Researcher: The target is chloramphenicol acetyltransferase from Desulfobacca acetoxidans: MRMFTEIFNRLYTNYLRTLGAQIGRNTSISYKTDILQAYRVTIGSRCIIYKEVSIYIGPRGSLRMGDQSHLAPYSYLLIENNILRLGNKVAVGPFCGFFCHSNYFSEPGIPFCDSYVDGNILIGSNIFIGAQCIILPDTHIEDNVIVGANSLVKGTLENGHLYAGIPVKKIKRII

The starting nanobody, numbered sequentially, is: QVQLQESGGGLVQPGGSLRLSCAASGTDFSRDNVGWYRQAPGKERELVASIFSSDYKQYAESVEGRFTISRDNVKNTLYLQMNSLKPEDTAMYYCRDLVERSWGQGTQVTVSS

A model of the two together, with the target as the first chain:
């Protein structure tokens, strides 16, 4: 079963390239992913996108991912017309949500389902994001950051630190 | 190509005020995440304040209540209003565009009696 899965993933990854995705060598994307607007996707080399990852990009949005990064299973990337960027050597745990676009509130009398907030998510290199993290619009994670599992992330997470919590707080310097 | 030019630094007495400006070309600040960082002698560069594309604002704890970040989308310019300045605020201040990953050249702020 795993050998057939790897063959299908290789075929699917090549199919995404025919749709206009820019995908580096030795990158594997699970055939069980859901990717809209593949031509808005740029992924480096030696990356892995595991099963049940969902990537939803609007006409003016983009996903950019560097080399040797991975998205573990069941991660949800709602980008719409925003930028989601991950650098090199980014390890994303399973069940993470990246929301560049979300329902919100705006004015009295407008239902929450008709109100939206948009913001970019910019993630550097050498990052570990633990399982079940929620990354909100207007997030910037600098290089060399660890985010503990079950964290709610917004704003800037400074280089060389461990962050965790709901919402995240700086826990300690790690390099 | 993106170019960022800081200005407005200088020498000021404790308790004084300064307004820093960062003029941008080659990018549209109204849609970018931008911020101010500072580096004091012998210390690492640290975040001072950020303003994100949604106008969400974030401040370092050490400056909250004293500094205000803003931008003028018509002039494509980022500002940092610094009130109640302390000697600890002495540093080189840098403008940064997080989307373009660009830095300005810096402007010196010195708070001294």
């Amino acid at each position: 079963m795993r050998m057939f899965t790897e063959i299908f993933n290789r075929l699917y990854t090549n199919y995404l390239r025919t749709l206009g995705a820019q995908i580096g060598r030795n990158t594997s994307i699970s055939y069980k992913t859901d990717i809209l607007q593949a031509y808005r996707v740029t992924i480096g080399s030696r990356c892995i996108i595991y099963k049940e990852v969902s990537i939803y990009i609007g006409p003016r949005g983009s996903l950019r991912m560097g080399d040797q990064s991975h998205l573990a299973p069941y991660s949800y990337l709602l980008i719409e017309n925003n930028i989601l960027r991950l650098g090199n050597k980014v390890a994303v745990g399973p069940f993470c949500g990246f929301f560049c676009h979300s329902n919100y509130f705006s004015e009295p009398g407008i239902p929450f389902c008709d109100s939206y907030v948009d913001g970019n998510i910019l993630i550097g290199s050498n990052i570990f994001i633990g399982a079940q993290c929620i990354i909100l619009p207007d997030t910037h994670i600098e290089d060399n950051v660890i985010v503990g599992a079950n964290s709610l992330v917004k704003g800037t997470l400074e280089n060389g630190h461990l962050y965790a919590g709901i919402p995240v707080k700086k826990i300690k310097r790690i390099i | 190509q993106v170019q960022l030019q800081e200005s407005g630094g200088g020498l000021v007495q404790p308790g004084g005020s300064l307004r820093l400006s960062c003029a941008a070309s080659g990018t549209d600040f109204s849609r970018d995440n931008v911020g101010w960082y500072r580096q004091a002698p012998g210390k690492e560069r640290e975040l001072v304040a950020s303003i994100f594309s949604s106008d969400y604002k974030q401040y370092a704890e050490s400056v909250e209540g004293r500094f205000t970040i803003s931008r003028d989308n018509v002039k494509n310019t980022l500002y940092l209003q610094m009130n109640s300045l302390k000697p600890e605020d002495t540093a080189m201040y840098y403008c940064r565009d997080l989307v373009e990953r660009s830095w300005g050249q810096g402007t010196q702020v010195t708070v001294s009696s």

Modeller: All structures and binding effects here are predictions from computer-built interfaces, not measurements.

Researcher: What does Ser53 to Thr, in the binder's CDR2, do in the first round?

Modeller: It ranks about the same, so the starting design remains the parent. Ser53 only grazes target Asp118, Gly119, Asn120 and Asp138. Thr forms a hydrogen bond to Asp138, but binder Tyr56 stops packing against that residue, which may cancel the gain.

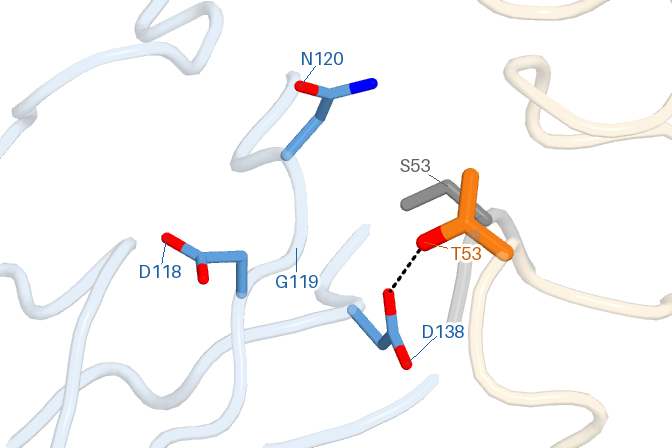
Ser53 to Thr, with the old side chain gray, the new one orange, and target Asp118, Gly119, Asn120 and Asp138 blue. Throughout, dashed lines are the polar contacts of just the one model drawn; a bond that most other predictions lack is treated as absent in the text.

Researcher: And Arg101 to Glu, in CDR3?

Modeller: Predicted affinity rises, and this becomes the parent. Arg101 lies against target Arg85, positive beside positive. Glu keeps the packing and forms salt bridges with target Arg64 and Arg85, so turning repulsion into attraction probably explains the gain. Binder Asn33 and Ser53 also gain hydrogen bonds to target Asn120, and binder Val99 settles against target Ile83.

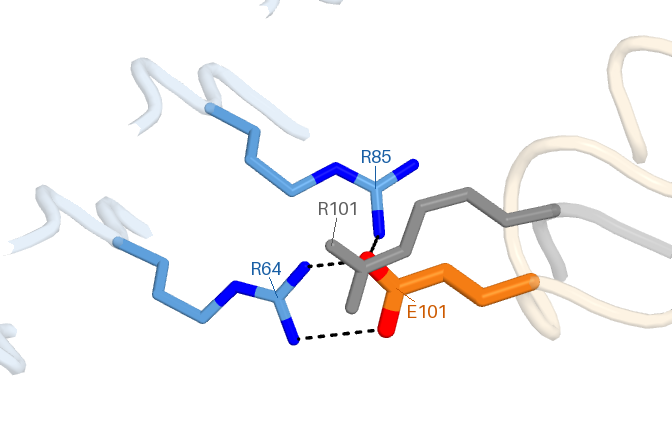
Arg101 to Glu, with target Arg64 and Arg85.

Researcher: How does Phe52 to Glu fare in CDR2?

Modeller: It ranks worse and is dropped. The ring rests on target Asp138, Thr139, His140 and Gly155. Glu hydrogen-bonds to His140, but covers less of this patch and brings a negative charge close to Asp138, both likely costs. Binder Tyr56 and Gln58 also lose packing, and binder Arg31 comes near the like-charged target Arg60.

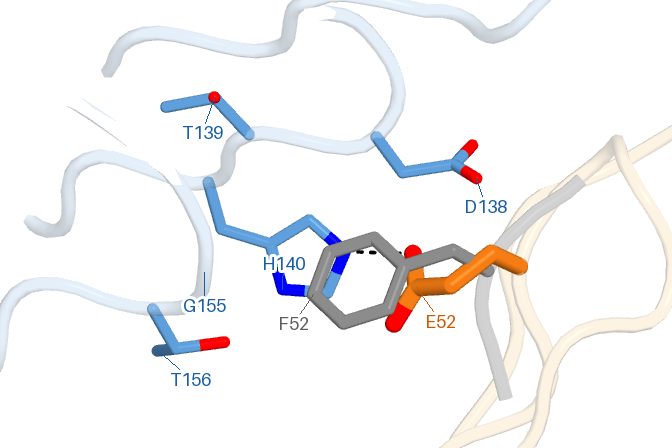
Phe52 to Glu, with target Asp138, Thr139, His140 and Gly155.

Researcher: What about Asn33 to Phe in CDR1, together with Tyr56 to Phe in CDR2?

Modeller: The pair is predicted to weaken binding, so the parent stays. Phe33 contacts target Asn120, Leu122, Asp138 and His140, but gives up the hydrogen bond to Asn120. Phe56 stays on target Lys154 while trading Asp138 for Gly155. Binder Ser53 also loses its bond to Asn120, and binder Glu44 its salt bridge with target Arg173. Lost polar contacts may outweigh the added packing, though neither edit can be blamed alone.

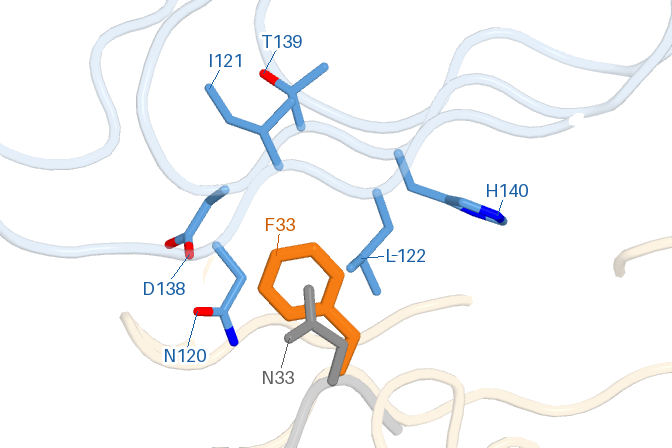
Asn33 to Phe, with target Asn120, Leu122, Asp138 and His140.

Researcher: What happens with Leu98 to Ala, in CDR3?

Modeller: It ranks better and is carried forward. Like Leu, Ala touches target His140 and hydrogen-bonds through its backbone to target Arg85. Elsewhere, binder Arg96 gains a salt bridge with target Glu142, while binder Tyr37 and Leu47 pack against target Glu142 and Glu158 respectively. The bonds to target Asn120 disappear, as does binder Tyr56's packing against target Asp138. The benefit may come from a shift in how the binder sits.

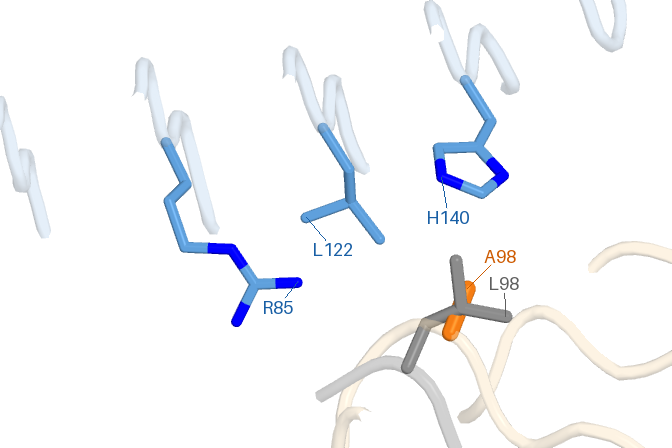
Leu98 to Ala, with target Arg85, Leu122 and His140.

Researcher: And Asn33 to Pro combined with Ala98 to Tyr?

Modeller: Together they are predicted to strengthen binding, and both enter the parent. Pro33, like the Asn it replaces, only brushes target Asn120 and Leu122. Tyr98 keeps the backbone bond to target Arg85 and the contact with target His140. These contacts don't explain the gain, and the credit cannot be divided between the edits.

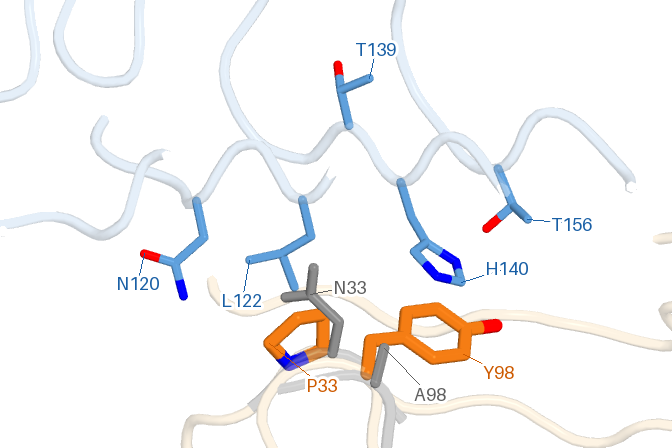
Asn33 to Pro and Ala98 to Tyr, with target Asn120, Leu122, His140 and Thr156.

Researcher: Back in CDR2, what does Phe52 to Lys do?

Modeller: Predicted affinity falls sharply, and Phe stays. The variant has no reliable modelled placement, so its contacts are unknown. A flexible, charged chain is presumably a poor substitute for a flat ring over target Asp138, His140 and Gly155, even with a charge opposite to the aspartate's.

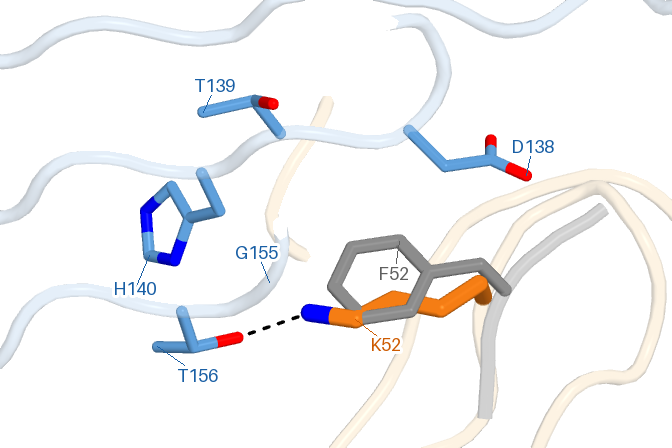
Phe52 to Lys, with target Asp138, His140 and Gly155.

Researcher: How about Tyr56 to Asp, with Arg96 to Tyr in CDR3?

Modeller: That ranks far worse, and neither is kept. In the parent, Tyr56 leans on target Lys154 and Arg96 pairs with target Glu142. The edits remove both the ring and the positive charge, but the resulting complex is too uncertain to say which matters more.

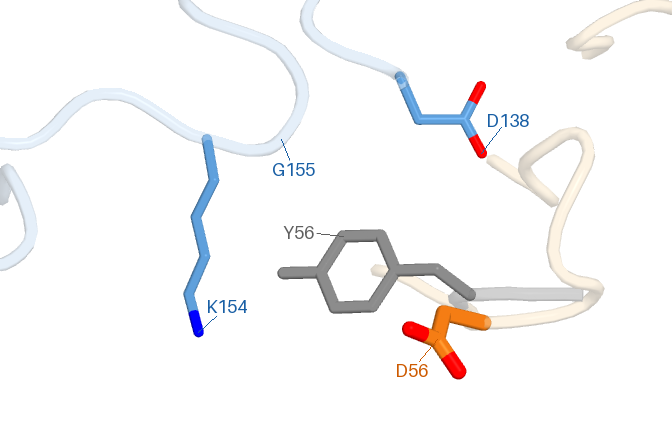
Tyr56 to Asp, with target Asp138, Lys154 and Gly155.

Researcher: What comes of Asp55 to Gly, in CDR2?

Modeller: Predicted affinity is essentially unchanged, and the parent keeps Asp. Neither residue makes a lasting contact with the target, which may be why removing the side chain matters so little.

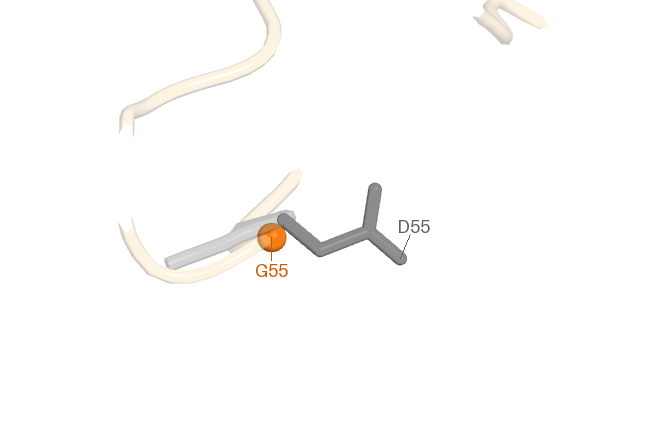
Asp55 to Gly, with no target residue close enough to draw.

Researcher: And Tyr98 to Leu?

Modeller: It ranks far worse, so Tyr stays. Leu, the starting residue here, still meets target His140, but the backbone bond to target Arg85 goes, as does the one from binder Leu47 to target Glu158. Since backbone bonds need no particular side chain, Tyr may help indirectly, by seating the binder so that they form.

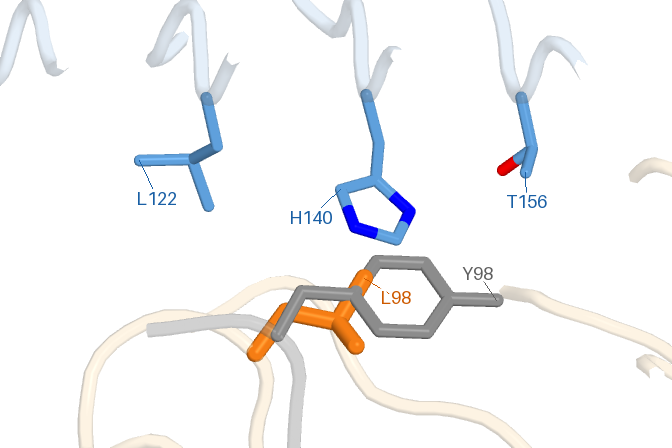
Tyr98 to Leu, with target Leu122, His140 and Thr156.

Researcher: What does Ser54 to Pro do in CDR2?

Modeller: It is predicted to weaken binding greatly and is discarded. Ser54 hydrogen-bonds to target Asp138. Proline has neither a hydroxyl nor a backbone NH to donate, and it restricts the loop's shape. Either could matter, but the variant cannot be placed with confidence.

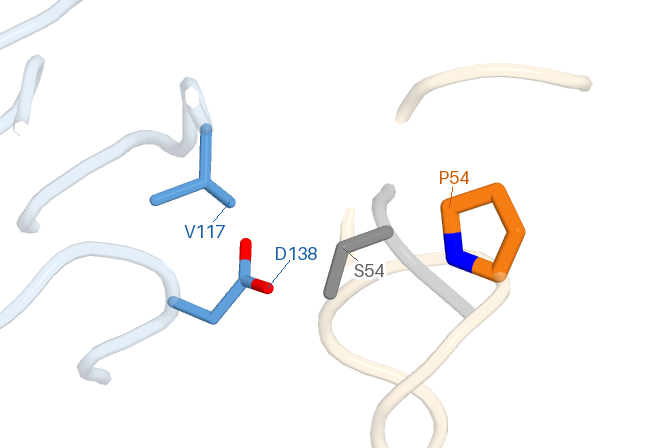
Ser54 to Pro, laid onto the parent's pose, with target Val117 and Asp138.

Researcher: How do Tyr98 to Trp and Val99 to Ala fare together in CDR3?

Modeller: They rank far worse, leaving the parent as it is. Trp keeps the Tyr contacts and adds a hydrogen bond to target His140, while binder Pro33 and Phe52 gain packing. Ala99, however, loses the backbone bond to target Arg85 and only skims it and target Leu122. That loss may be the cost, though the bulkier Trp could also contribute.

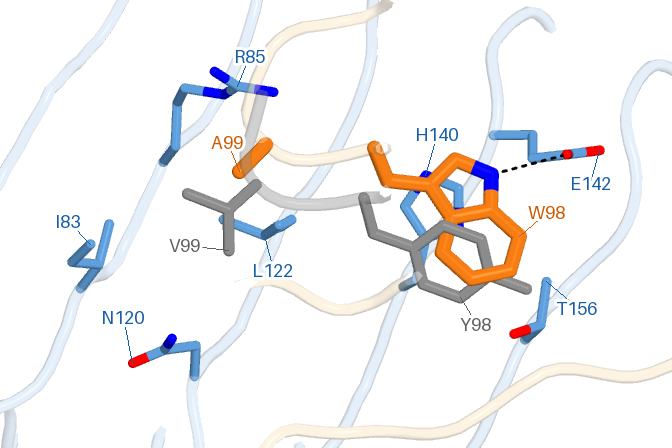
Tyr98 to Trp and Val99 to Ala, with target Ile83, Arg85, Leu122 and His140.

Researcher: What about Phe52 to Pro?

Modeller: Predicted affinity falls steeply, and the edit is dropped. No dependable binding arrangement emerges. Proline's small ring probably cannot span target Asp138, His140 and Gly155 as Phe does, and it may distort CDR2.

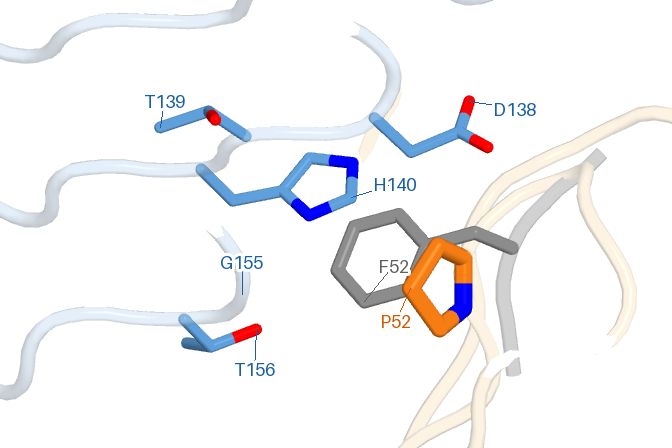
Phe52 to Pro, with target Asp138, His140 and Gly155.

Researcher: And Ser53 to Tyr alongside Tyr98 to Val?

Modeller: This pair ranks far worse and is not kept. Tyr53, like Ser, hardly reaches the target. Val98 retains the contacts with target Arg85 and His140 and adds Leu122. Despite other gains nearby, hydrogen bonds vanish between binder Leu47 and target Glu158, and between binder Gln58 and target Thr156. Those losses may matter, but cannot be traced to one edit.

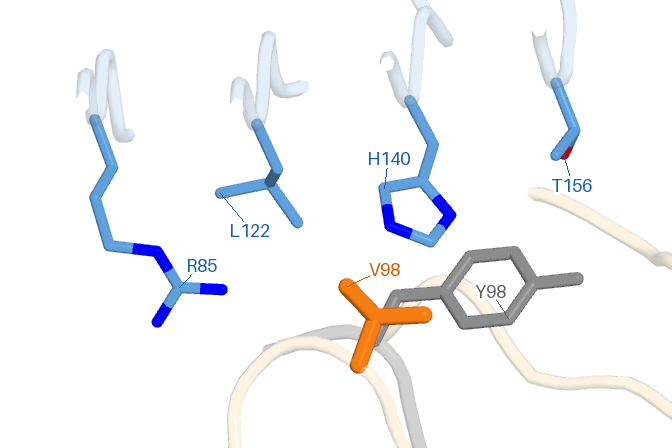
Tyr98 to Val, with target Arg85, Leu122, His140 and Thr156.

Researcher: What is the outcome of Phe52 to Arg?

Modeller: It is predicted to weaken binding substantially, so Phe remains. Arg could in principle pair with target Asp138, but there is no trustworthy pose to support that. Losing the aromatic packing over that residue and target His140 and Gly155 is the likely cost.

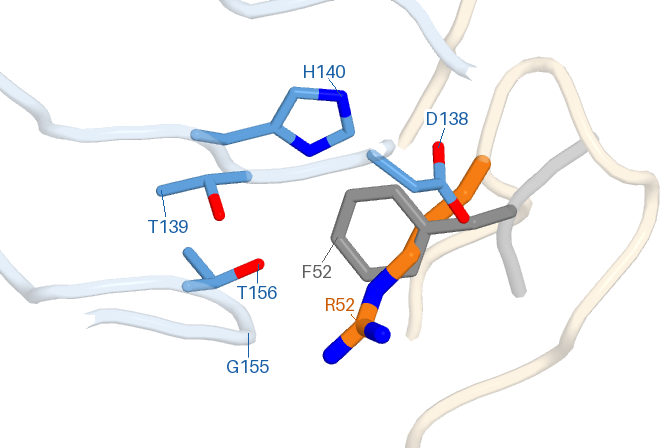
Phe52 to Arg, with target Asp138, His140 and Gly155.

Researcher: How about Phe52 to Leu with Tyr98 to Glu?

Modeller: The variant ranks far worse and is set aside. Both parent rings lie against target His140, and this round replaces one with a branched chain and the other with an acid. That plausibly undermines the packing, though the new geometry is unresolved and the effects cannot be separated.

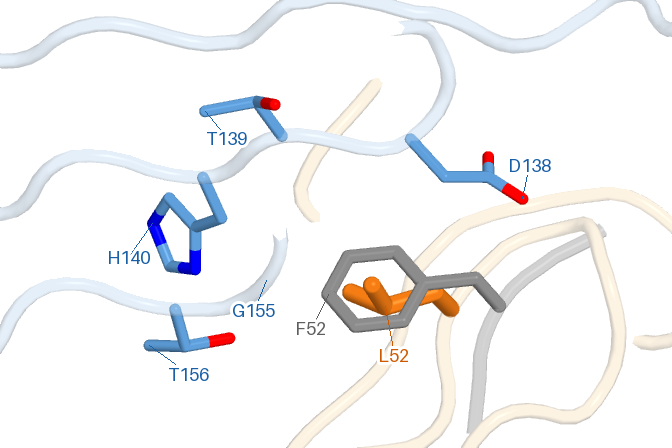
Phe52 to Leu, with target Asp138, His140 and Gly155.

Researcher: What do Tyr56 to Glu and Tyr98 to Phe do together?

Modeller: Predicted affinity falls a long way, and the parent stands. Glu56 replaces packing against target Lys154 with a salt bridge. Phe98 still touches target His140 but lacks the backbone bond to target Arg85. Binder Leu47 loses its bond to target Glu158, and binder Gln58 loses packing on target Gly155 and a bond to Thr156. The salt bridge apparently cannot compensate, and with Glu56 present the fall cannot be pinned on Tyr98's missing hydroxyl.

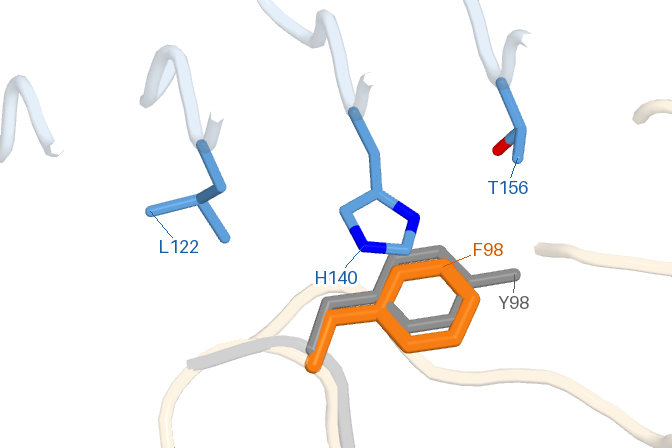
Tyr98 to Phe, with target Leu122, His140 and Thr156.

Researcher: And Ser54 to Asp?

Modeller: It ranks far worse, and Ser is retained. The edit swaps a hydrogen-bond donor for a negative charge beside target Asp138. Repulsion is a reasonable inference, although the variant's position on the target is uncertain.

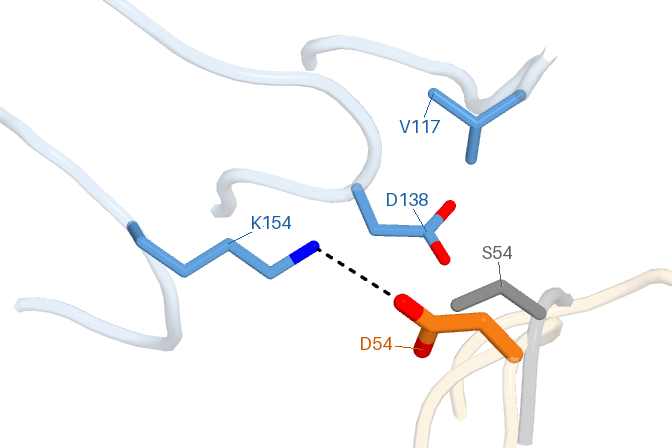
Ser54 to Asp, with target Val117, Asp138 and Lys154.

Researcher: Which design is best overall?

Modeller: The one carrying Asn33 to Pro, Leu98 to Tyr by way of Ala, and Arg101 to Glu. It ranks far better than the start, with a confidently predicted interface. Its sequence is: QVQLQESGGGLVQPGGSLRLSCAASGTDFSRDPVGWYRQAPGKERELVASIFSSDYKQYAESVEGRFTISRDNVKNTLYLQMNSLKPEDTAMYYCRDYVEESWGQGTQVTVSS

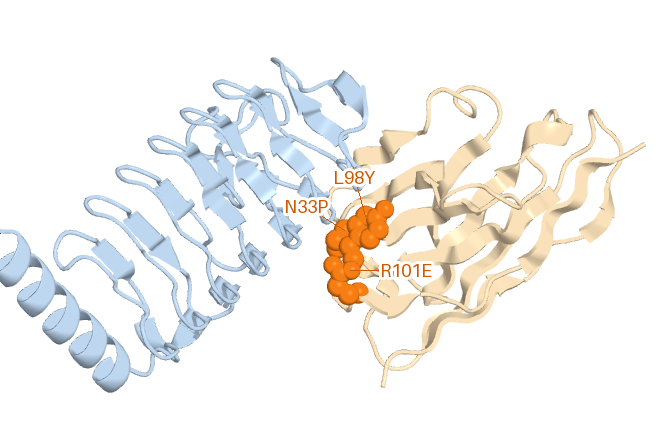
The final complex, with the target pale blue, the binder pale orange, and side chains that differ from the start as orange spheres.

Researcher: What does this target want from a binder?

Modeller: The predictions favor matched charges: an acid at binder position 101 facing target Arg85, with binder Arg96 paired to target Glu142 and binder Glu44 to target Arg173. Of these, only position 101 is tested alone.

They also favor aromatic packing around target His140, from binder Phe52 and Tyr98, the latter in the company of Pro33, and a small hydrogen-bond donor, binder Ser54, beside target Asp138. The backbone at binder positions 98 and 99 holds target Arg85, and binder Tyr56 rests on target Lys154. Binder Tyr37 bonds to target Glu142, binder Ser50 and Gln58 to target Thr156, and binder Leu47 to target Glu158, though no edit tests those positions directly.

The predictions argue against replacing Phe52 with a charged residue or proline, putting Asp or Pro at binder position 54, and restoring Leu98 or Arg101. Designs that gain a contact while shedding established hydrogen bonds often rank worse, so judge each edit across the whole interface.